# Mutating a helical minibinder against a DinB family protein

The surface that the binder covered was built mostly from helices, with loops around its edges. Aromatic and aliphatic side chains lay across it, interspersed with polar and charged groups available for hydrogen bonding. It belonged to a DinB family protein from an Armatimonadota bacterium, and the sequence used may represent only one domain.

Target sequence: MNQTAFDPRTEVLERLGFTRHLFGADIKAMSHEDLSANCGGASRCGYDFLYELVGFFSLFAGLLTSGPSAIDGPQGEWVRAPQEFMDKDSAMKSLNEAADHFSAAIQNYKGDLFNDVFPSPVGPFTPLSMANLAVSHLMYHSGQLNYIQTVRGDVAFHWM

The binder was a 63-residue miniprotein that laid two helices against this surface.

Starting binder sequence: SIPDEEREAALEAMIEMSKFQLKIKYGIDPDDDEAFDLLSDEELRYLIDMLRSDYIVIKYFFR

Predicted starting complex, target first:
Amino acid sequence: MNQTAFDPRTEVLERLGFTRHLFGADIKAMSHEDLSANCGGASRCGYDFLYELVGFFSLFAGLLTSGPSAIDGPQGEWVRAPQEFMDKDSAMKSLNEAADHFSAAIQNYKGDLFNDVFPSPVGPFTPLSMANLAVSHLMYHSGQLNYIQTVRGDVAFHWM
Amino acid sequence: SIPDEEREAALEAMIEMSKFQLKIKYGIDPDDDEAFDLLSDEELRYLIDMLRSDYIVIKYFFR
Repeated sequence: MNQTAFDPRTEVLERLGFTRHLFGADIKAMSHEDLSANCGGASRCGYDFLYELVGFFSLFAGLLTSGPSAIDGPQGEWVRAPQEFMDKDSAMKSLNEAADHFSAAIQNYKGDLFNDVFPSPVGPFTPLSMANLAVSHLMYHSGQLNYIQTVRGDVAFHWM
Repeated sequence: SIPDEEREAALEAMIEMSKFQLKIKYGIDPDDDEAFDLLSDEELRYLIDMLRSDYIVIKYFFR
């Protein structure tokens, strides 16, 4: 087996970049109307997922670059996008900027990815767990977006 | 209800992607009890954190 030396920083940043690409393809397939839609009841829409993701990327980037004073962020509560956020192009710009900022923070982090613990309003994280959580979070909302697409009649595979 | 079905679809997608990455990137069959024996401590800690992150997302961040 051809194996490259394992580098957790490179590995998690590659996974994050790939996952961001797939998530971007999900959003590209959805109109403003699709992103505003939900599956009924108290469920959230695509803009709510985007807004929450911006918040978590910004929180984690802030913790890595500025330390615990970056406490203002998501509280693990039911997040909904404000009306001014509900524009597809600007929402995606905000997400890409926040995700780029976080990726740079991981790339430039000089400490210990495995052992340095950062407290936050939503629990303690290491830099590695911030990045792995970002990947899982994107994939979870991708699944929700795919379900909304399906409910609205779109059964196409968009990750290509 | 529809929100419950949306949640279950998201959970399934996350779990299948993690299993796929174990098999494709690391040659690890997650159903083989001995599959992890050849990993370094750092590789194992990385994979455990990756899998635990799926659980944290499920528990804390979405509905």

All structures and outcomes here were computed rather than measured, and real binding may differ. Each design carried one mutation and was compared with the incumbent, the best design up to that point.

## M14F

Binder M14, in the first helix, rested against the target's M139 and Y140. Replacing it with phenylalanine lowered the predicted affinity, and the complex could no longer be modelled with confidence. Methionine can bend to follow a surface, and a rigid ring may have been unable to fit the same space.

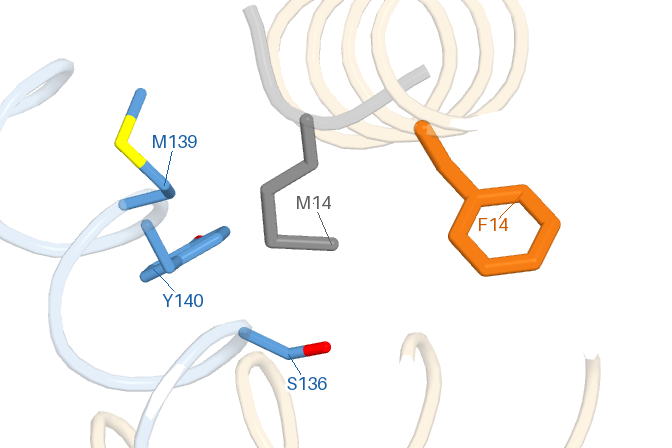
M14F overlaid on the incumbent's pose near target S136, M139 and Y140, with the old side chain gray, the new one orange and target residues blue. Here and below, any dashes link polar atoms that lie close in one sampled model; the discussion ignores those that don't recur across predictions.

## M14Y

Tyrosine was then placed at the same binder position, where methionine met target M139 and Y140. Predicted affinity fell, and no reliable binding geometry emerged. Adding a hydroxyl to the ring offered no remedy, which suggested a problem with the ring's shape or bulk.

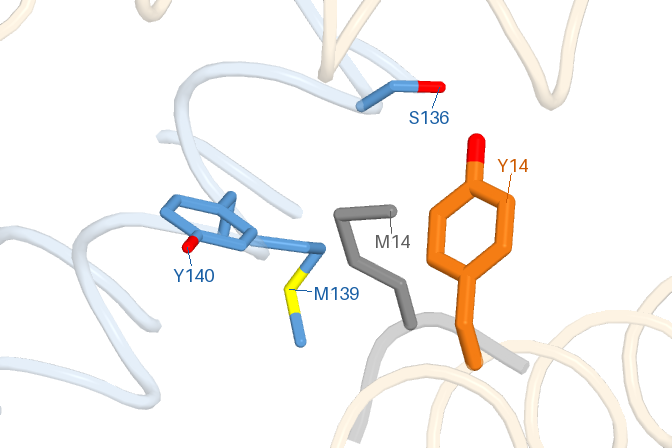
M14Y overlaid on the incumbent's pose, with target S136, M139 and Y140.

## E6D

Early in the first helix, binder E6 hydrogen-bonded to target Q144 and lay against both Q144 and Y147. Shortening it to aspartate brought a fall in predicted affinity and left the binder's placement uncertain. Aspartate keeps the charge but is a methylene shorter, so it may have failed to reach Q144. It is also a poorer helix former.

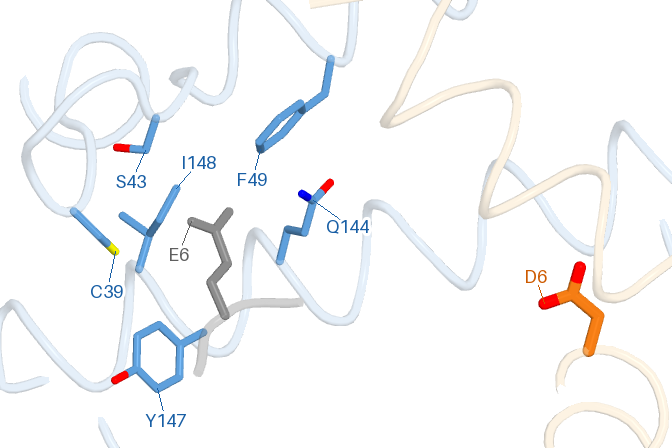
E6D overlaid on the incumbent's pose, with target residues including C39, Q144 and Y147.

## Y46M

From the second helix, binder Y46 nestled among target F6, P8, E11, V12 and L128 and formed a hydrogen bond with R15. With methionine in its place, predicted affinity dropped, and the model found no dependable arrangement of the two proteins. A slender chain probably could not replace both the broad ring and its polar tip.

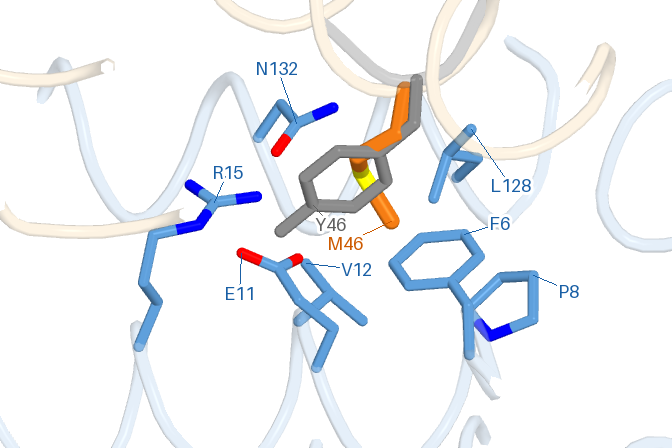
Y46M with target F6, P8, E11, V12, R15 and L128.

## A10P

Binder A10 sat within the first helix, close against target Y140 and G143. The proline mutation reduced predicted affinity and yielded no trustworthy pose. Proline lacks the amide hydrogen that a helix needs for its backbone bonding, so it probably distorted a segment lying directly on the target.

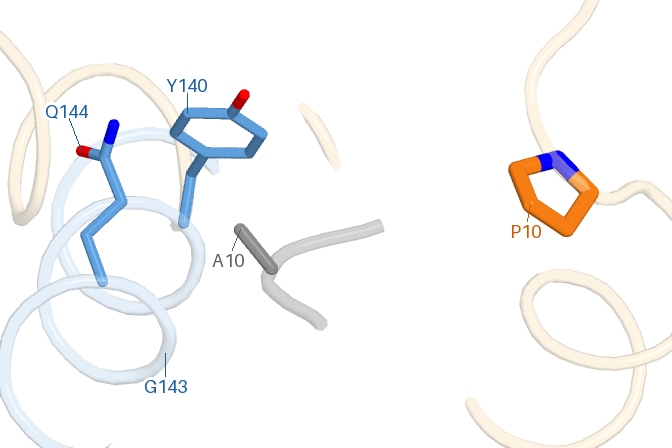
A10P overlaid on the incumbent's pose, with target Y140, G143 and Q144.

## Y26A

Toward the end of the first helix, binder Y26 leaned on target E11 and hydrogen-bonded to it. When it was trimmed to alanine, predicted affinity fell and the binding mode became uncertain. A methyl group could supply neither the hydrogen bond nor the ring's surface, and either loss may have mattered.

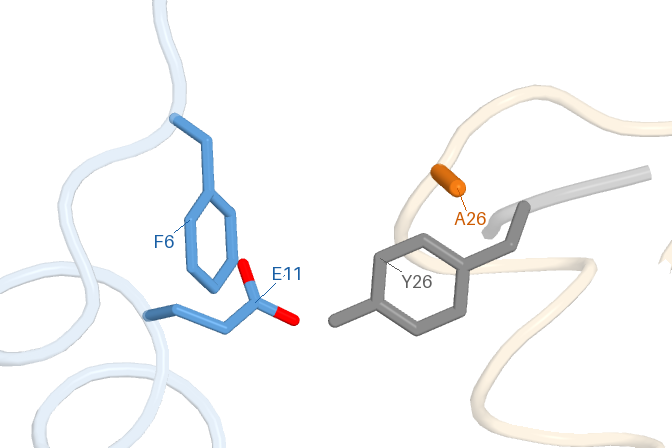
Y26A overlaid on the incumbent's pose, with target F6 and E11.

## Y46L

Leucine was next substituted for binder Y46, the ring that bonded to target R15 and touched F6, P8, E11, V12 and L128. Predicted affinity declined, with no convincing model of the complex. Taken with the methionine result, this implied that hydrophobicity alone was insufficient, although neither design separated the role of the ring from that of the hydroxyl.

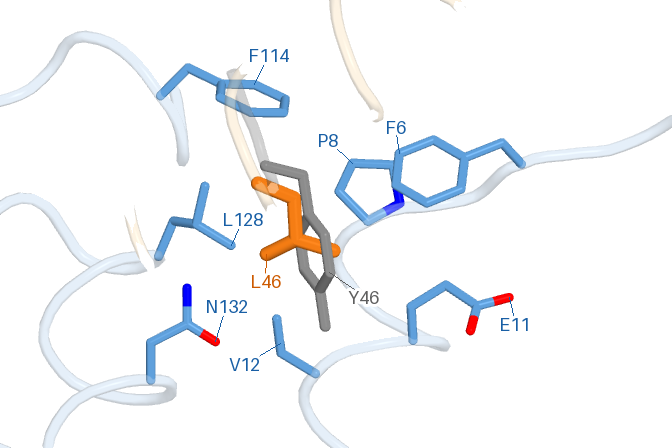
Y46L with target residues including F6, P8, V12, F114 and L128.

## P3V

At the start of the first helix, binder P3 only grazed target G40 and S43. Changing it to valine raised the predicted affinity sharply, and this design became the incumbent.

The valine settled against target S43. Elsewhere, binder A10 reached target Q144, binder K25 met target R15, and binder S53 hydrogen-bonded to the backbone of target L133. Binder V57 and F61 lost touch with target L133 and V122, respectively. The new local contact seemed too modest to explain so large a gain, and a shift in how the whole binder was seated may have contributed.

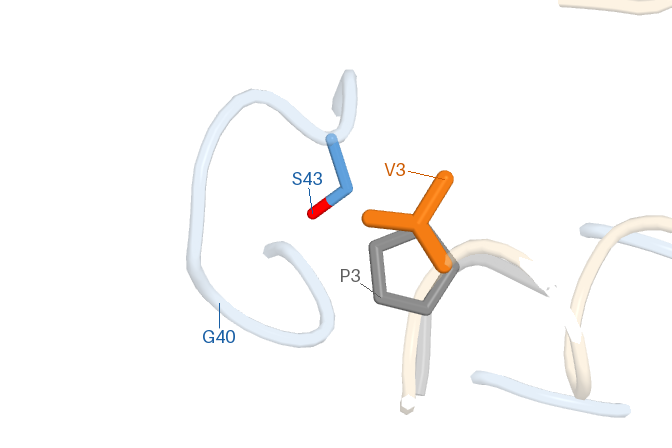
P3V with target G40 and S43.

## M17F

On the new incumbent, binder M17 in the first helix contacted target M139 and W159. Predicted affinity rose when it became phenylalanine, and the mutation was carried forward along with V3.

The ring kept both partners and extended to target F18 and L22, apparently filling a hydrophobic patch that methionine had only partly covered. Binder Y26 also gained packing against target E11, while binder R63 lost a hydrogen bond to the backbone of target G76. The same substitution had lowered predicted affinity one turn away, at position 14, so its value seemed to depend on the room available.

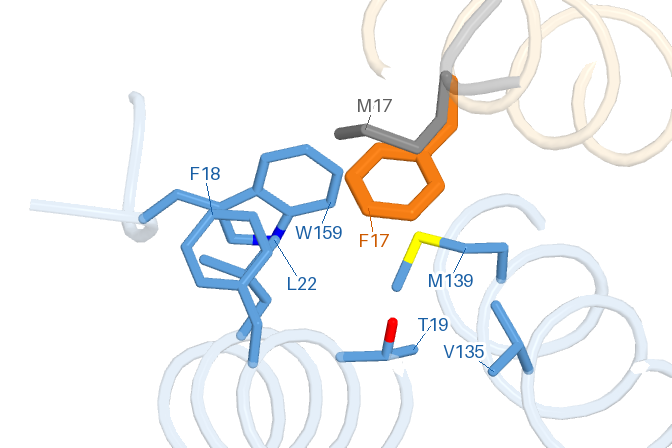
M17F with target residues including F18, L22, M139 and W159.

## S53Q

Binder S53, in the second helix, lay against target N132. Lengthening it to glutamine left predicted affinity about level, and the incumbent stayed. The glutamine touched target S129 and L133 as well as N132. However, binder Y26 lost its packing on target E11, and the backbone of binder D54 lost its hydrogen bond to target S136. Gains and losses may have cancelled.

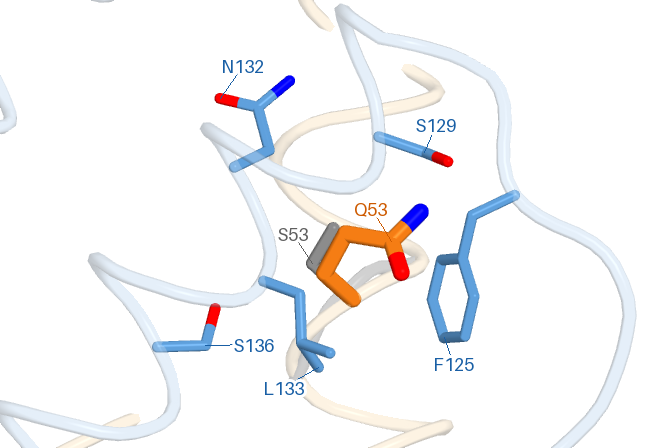
S53Q with target residues including S129, N132, L133 and S136.

## Q21Y

In the first helix, binder Q21 made a hydrogen bond to target R15. Tyrosine here caused predicted affinity to fall. Its ring lay against target R15 and F18, but the hydrogen bond was gone. Binder K25 and Y26 both lost their packing against target R15, and Y26 also lost its packing against target E11. The ring probably disturbed this polar cluster, at a cost that a new contact between binder L11 and target Y140 did not repay.

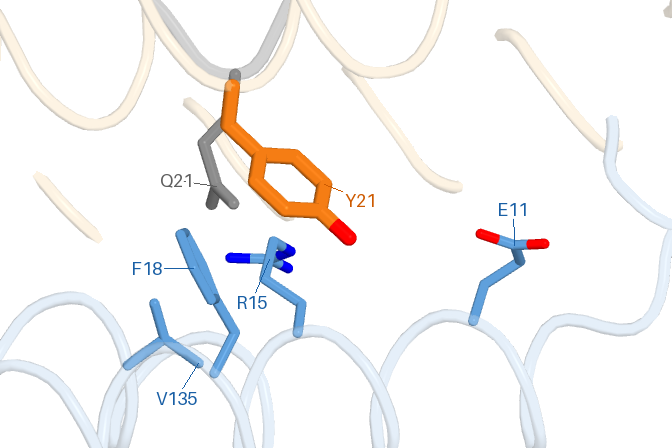
Q21Y with target E11, R15, F18 and V135.

## M14W

Binder M14, which in this incumbent touched target S136, M139 and Y140, was exchanged for tryptophan. Predicted affinity fell steeply, and the binder could not be placed with confidence. The largest aromatic side chain thus followed phenylalanine and tyrosine, supporting the inference that this site was too confined for a ring.

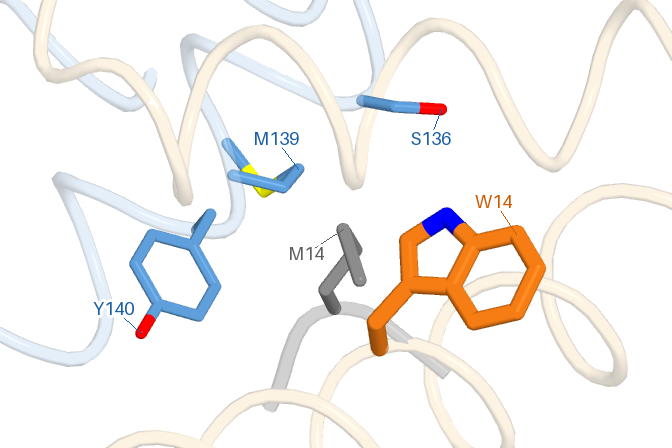
M14W overlaid on the incumbent's pose, with target S136, M139 and Y140.

## M50I

Binder M50, in the second helix, rested on target R15. Isoleucine made no appreciable difference to predicted affinity and was not retained. It preserved the R15 contact, suggesting that either nonpolar side chain could serve. Binder E42 and Y46 lost contact with target P8, and Y46 lost its hydrogen bond to target R15, so that bond alone was unlikely to account for the tyrosine's importance.

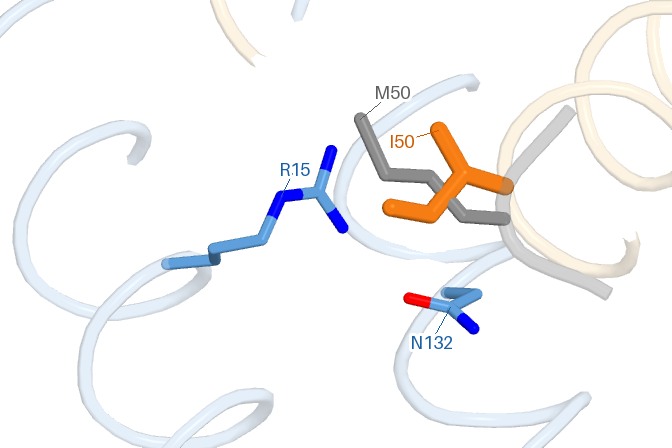
M50I with target R15 and N132.

## I2V

Near the binder's amino terminus, I2 touched target C39 and Y147. Predicted affinity was essentially unchanged with the smaller valine, and the incumbent stood. Valine held on to C39 but no longer reached Y147, while binder R63 picked up a contact with target E77. The extra reach of isoleucine appeared to contribute little.

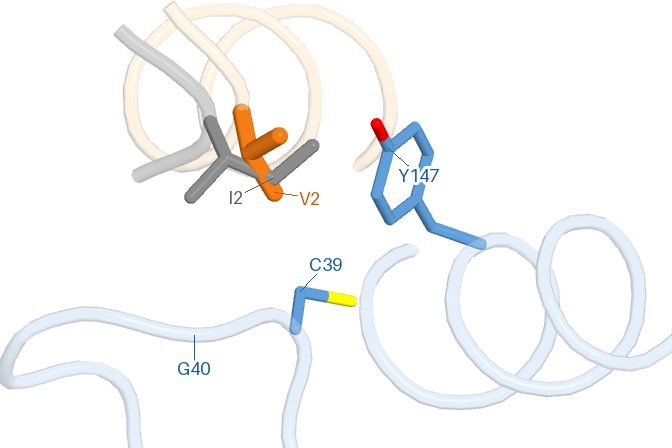
I2V with target C39, G40 and Y147.

## F61Y

Late in the second helix, binder F61 lay against target E52, F56 and H137. Adding a hydroxyl to make tyrosine held predicted affinity roughly steady, so phenylalanine remained. The tyrosine merely brushed target E52, V122 and L133, and binder R63 gained a contact with target W78. That so much packing could loosen without consequence hinted that this end of the helix was adaptable.

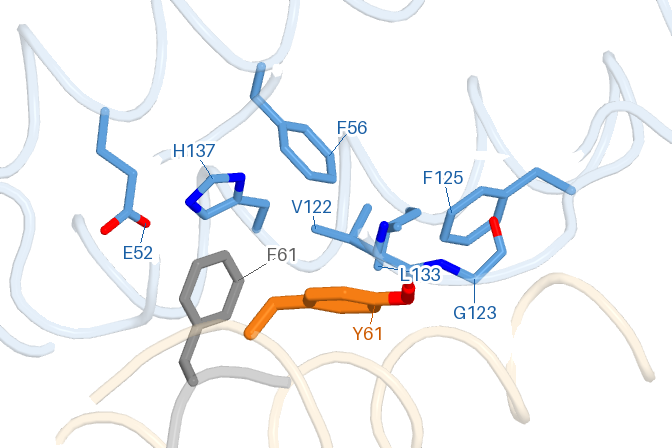
F61Y with target residues including E52, F56, V122, L133 and H137.

## E42R

Binder E42, early in the second helix, contacted target F6, P8 and F114. Reversing its charge with arginine produced about the same predicted affinity, and the mutation was set aside. Arginine kept the same partners, probably because these nonpolar residues met the side chain's hydrocarbon stem rather than its charge. Binder Y46 lost contact with target F114, while binder R63 touched target W78 and bonded to the backbone of G76.

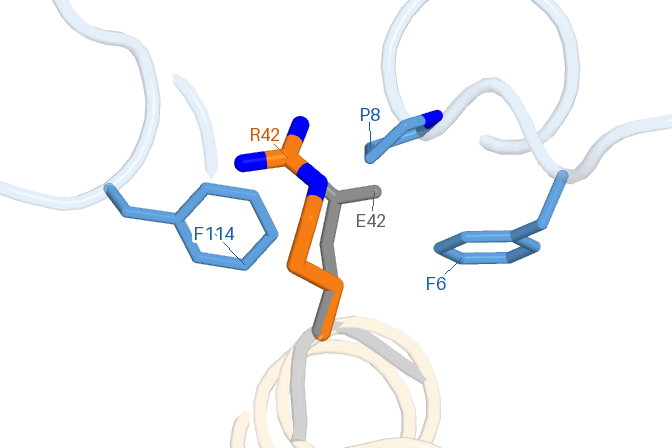
E42R with target F6, P8 and F114.

## E6V

Valine was substituted for binder E6, which hydrogen-bonded to target Q144 and lay along Q144 and Y147. Predicted affinity went down. The valine touched both residues and also target C39, but could not form the hydrogen bond. Binder V3 gained target A42 as a neighbor, and binder A10 lost target G143. Together with the aspartate result, this suggested that the position needed both length and a polar tip.

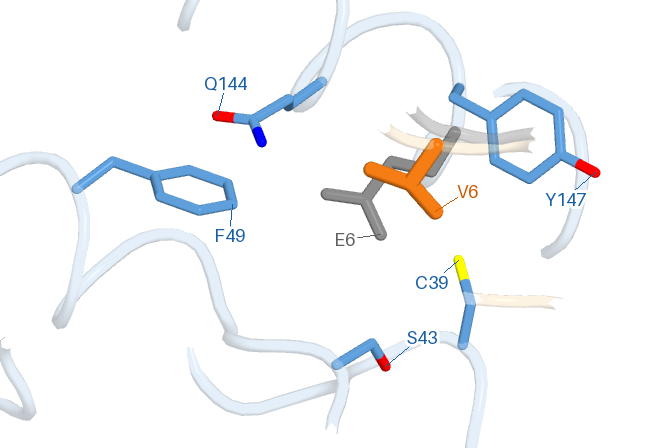
E6V with target residues including C39, Q144 and Y147.

## Q21H

Histidine replaced binder Q21, the hydrogen-bonding partner of target R15. The result was a fall in predicted affinity. Histidine lay against R15 and bonded to target E11 instead. As with tyrosine, the packing of binder K25 on target R15, and of binder Y26 on target E11 and R15, disappeared. Despite a new contact between binder R63 and target W78, a ring again seemed to suit this cluster less well than a flexible amide.

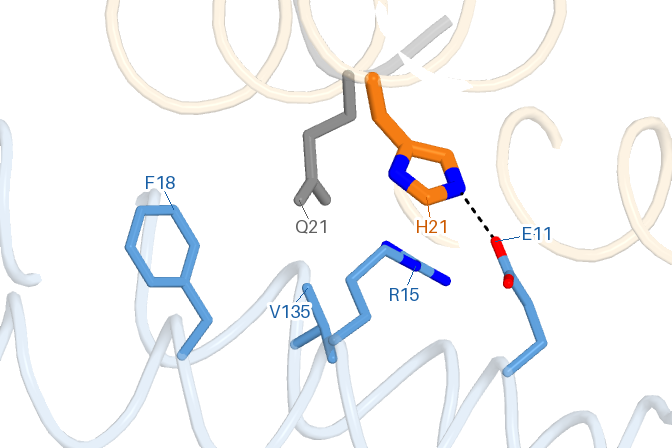
Q21H with target E11, R15, F18 and V135.

## Y60F

Binder Y60, near the end of the second helix, touched target V122. Removing its hydroxyl to give phenylalanine had little effect on predicted affinity, and the incumbent was kept. The ring still met V122, so the hydroxyl appeared dispensable.

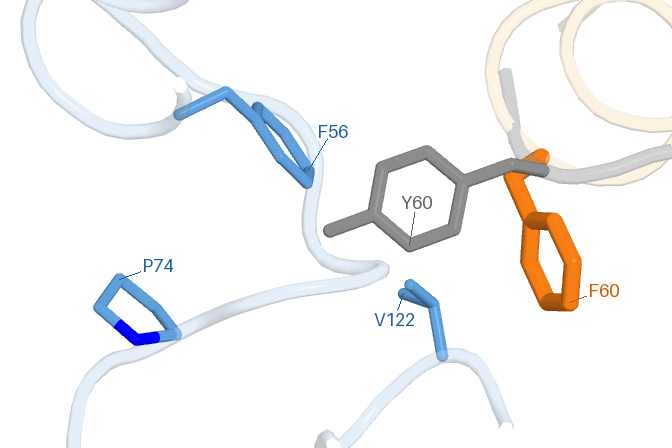
Y60F with target F56, P74 and V122.

## The resulting design

The best design combined P3V and M17F. Its predicted affinity was far higher than that of the starting binder, and its interface was modelled with confidence.

Final binder sequence: SIVDEEREAALEAMIEFSKFQLKIKYGIDPDDDEAFDLLSDEELRYLIDMLRSDYIVIKYFFR

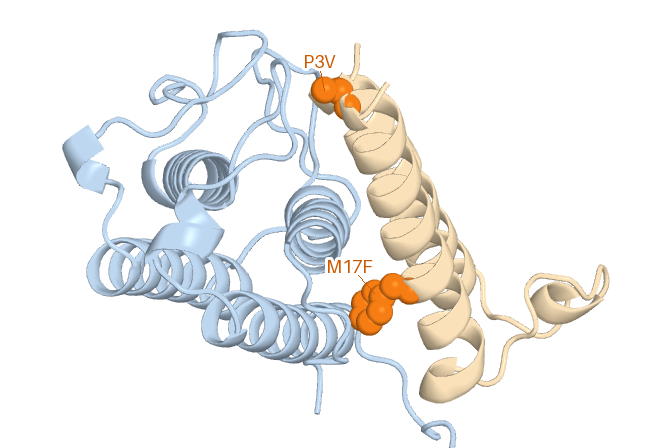
The whole final complex, with the target pale blue, the binder pale orange and the side chains that differ from the start shown as orange spheres.

## What this target wanted from a binder

Along the binder's first helix, the predictions favored side chains matched to the space available. Valine was preferred to proline at position 3, beside target S43, and phenylalanine to methionine at position 17, against target F18, L22, M139 and W159. Between them, the preference was for glutamate at position 6 to reach target Q144, helix-compatible alanine at position 10, and flexible methionine at position 14 against target M139 and Y140.

Around target E11 and R15, the predictions favored a polar cluster of binder Q21 and Y26, accompanied by K25, which formed salt bridges with target E11 and E14 but was never mutated. On the second helix they favored tyrosine at position 46, where it spanned target F6, P8, V12, F114 and L128. Binder R45, D49 and D54 added hydrogen bonds to target N115, N132 and S136, respectively, though their contributions were untested.

Binder positions 2, 42, 50, 53, 60 and 61 each tolerated the one substitution tried, without a predicted gain. The predictions argued against rings at positions 14 and 21, shorter side chains at 6, proline at 10, and small or aliphatic replacements for the tyrosines at 26 and 46.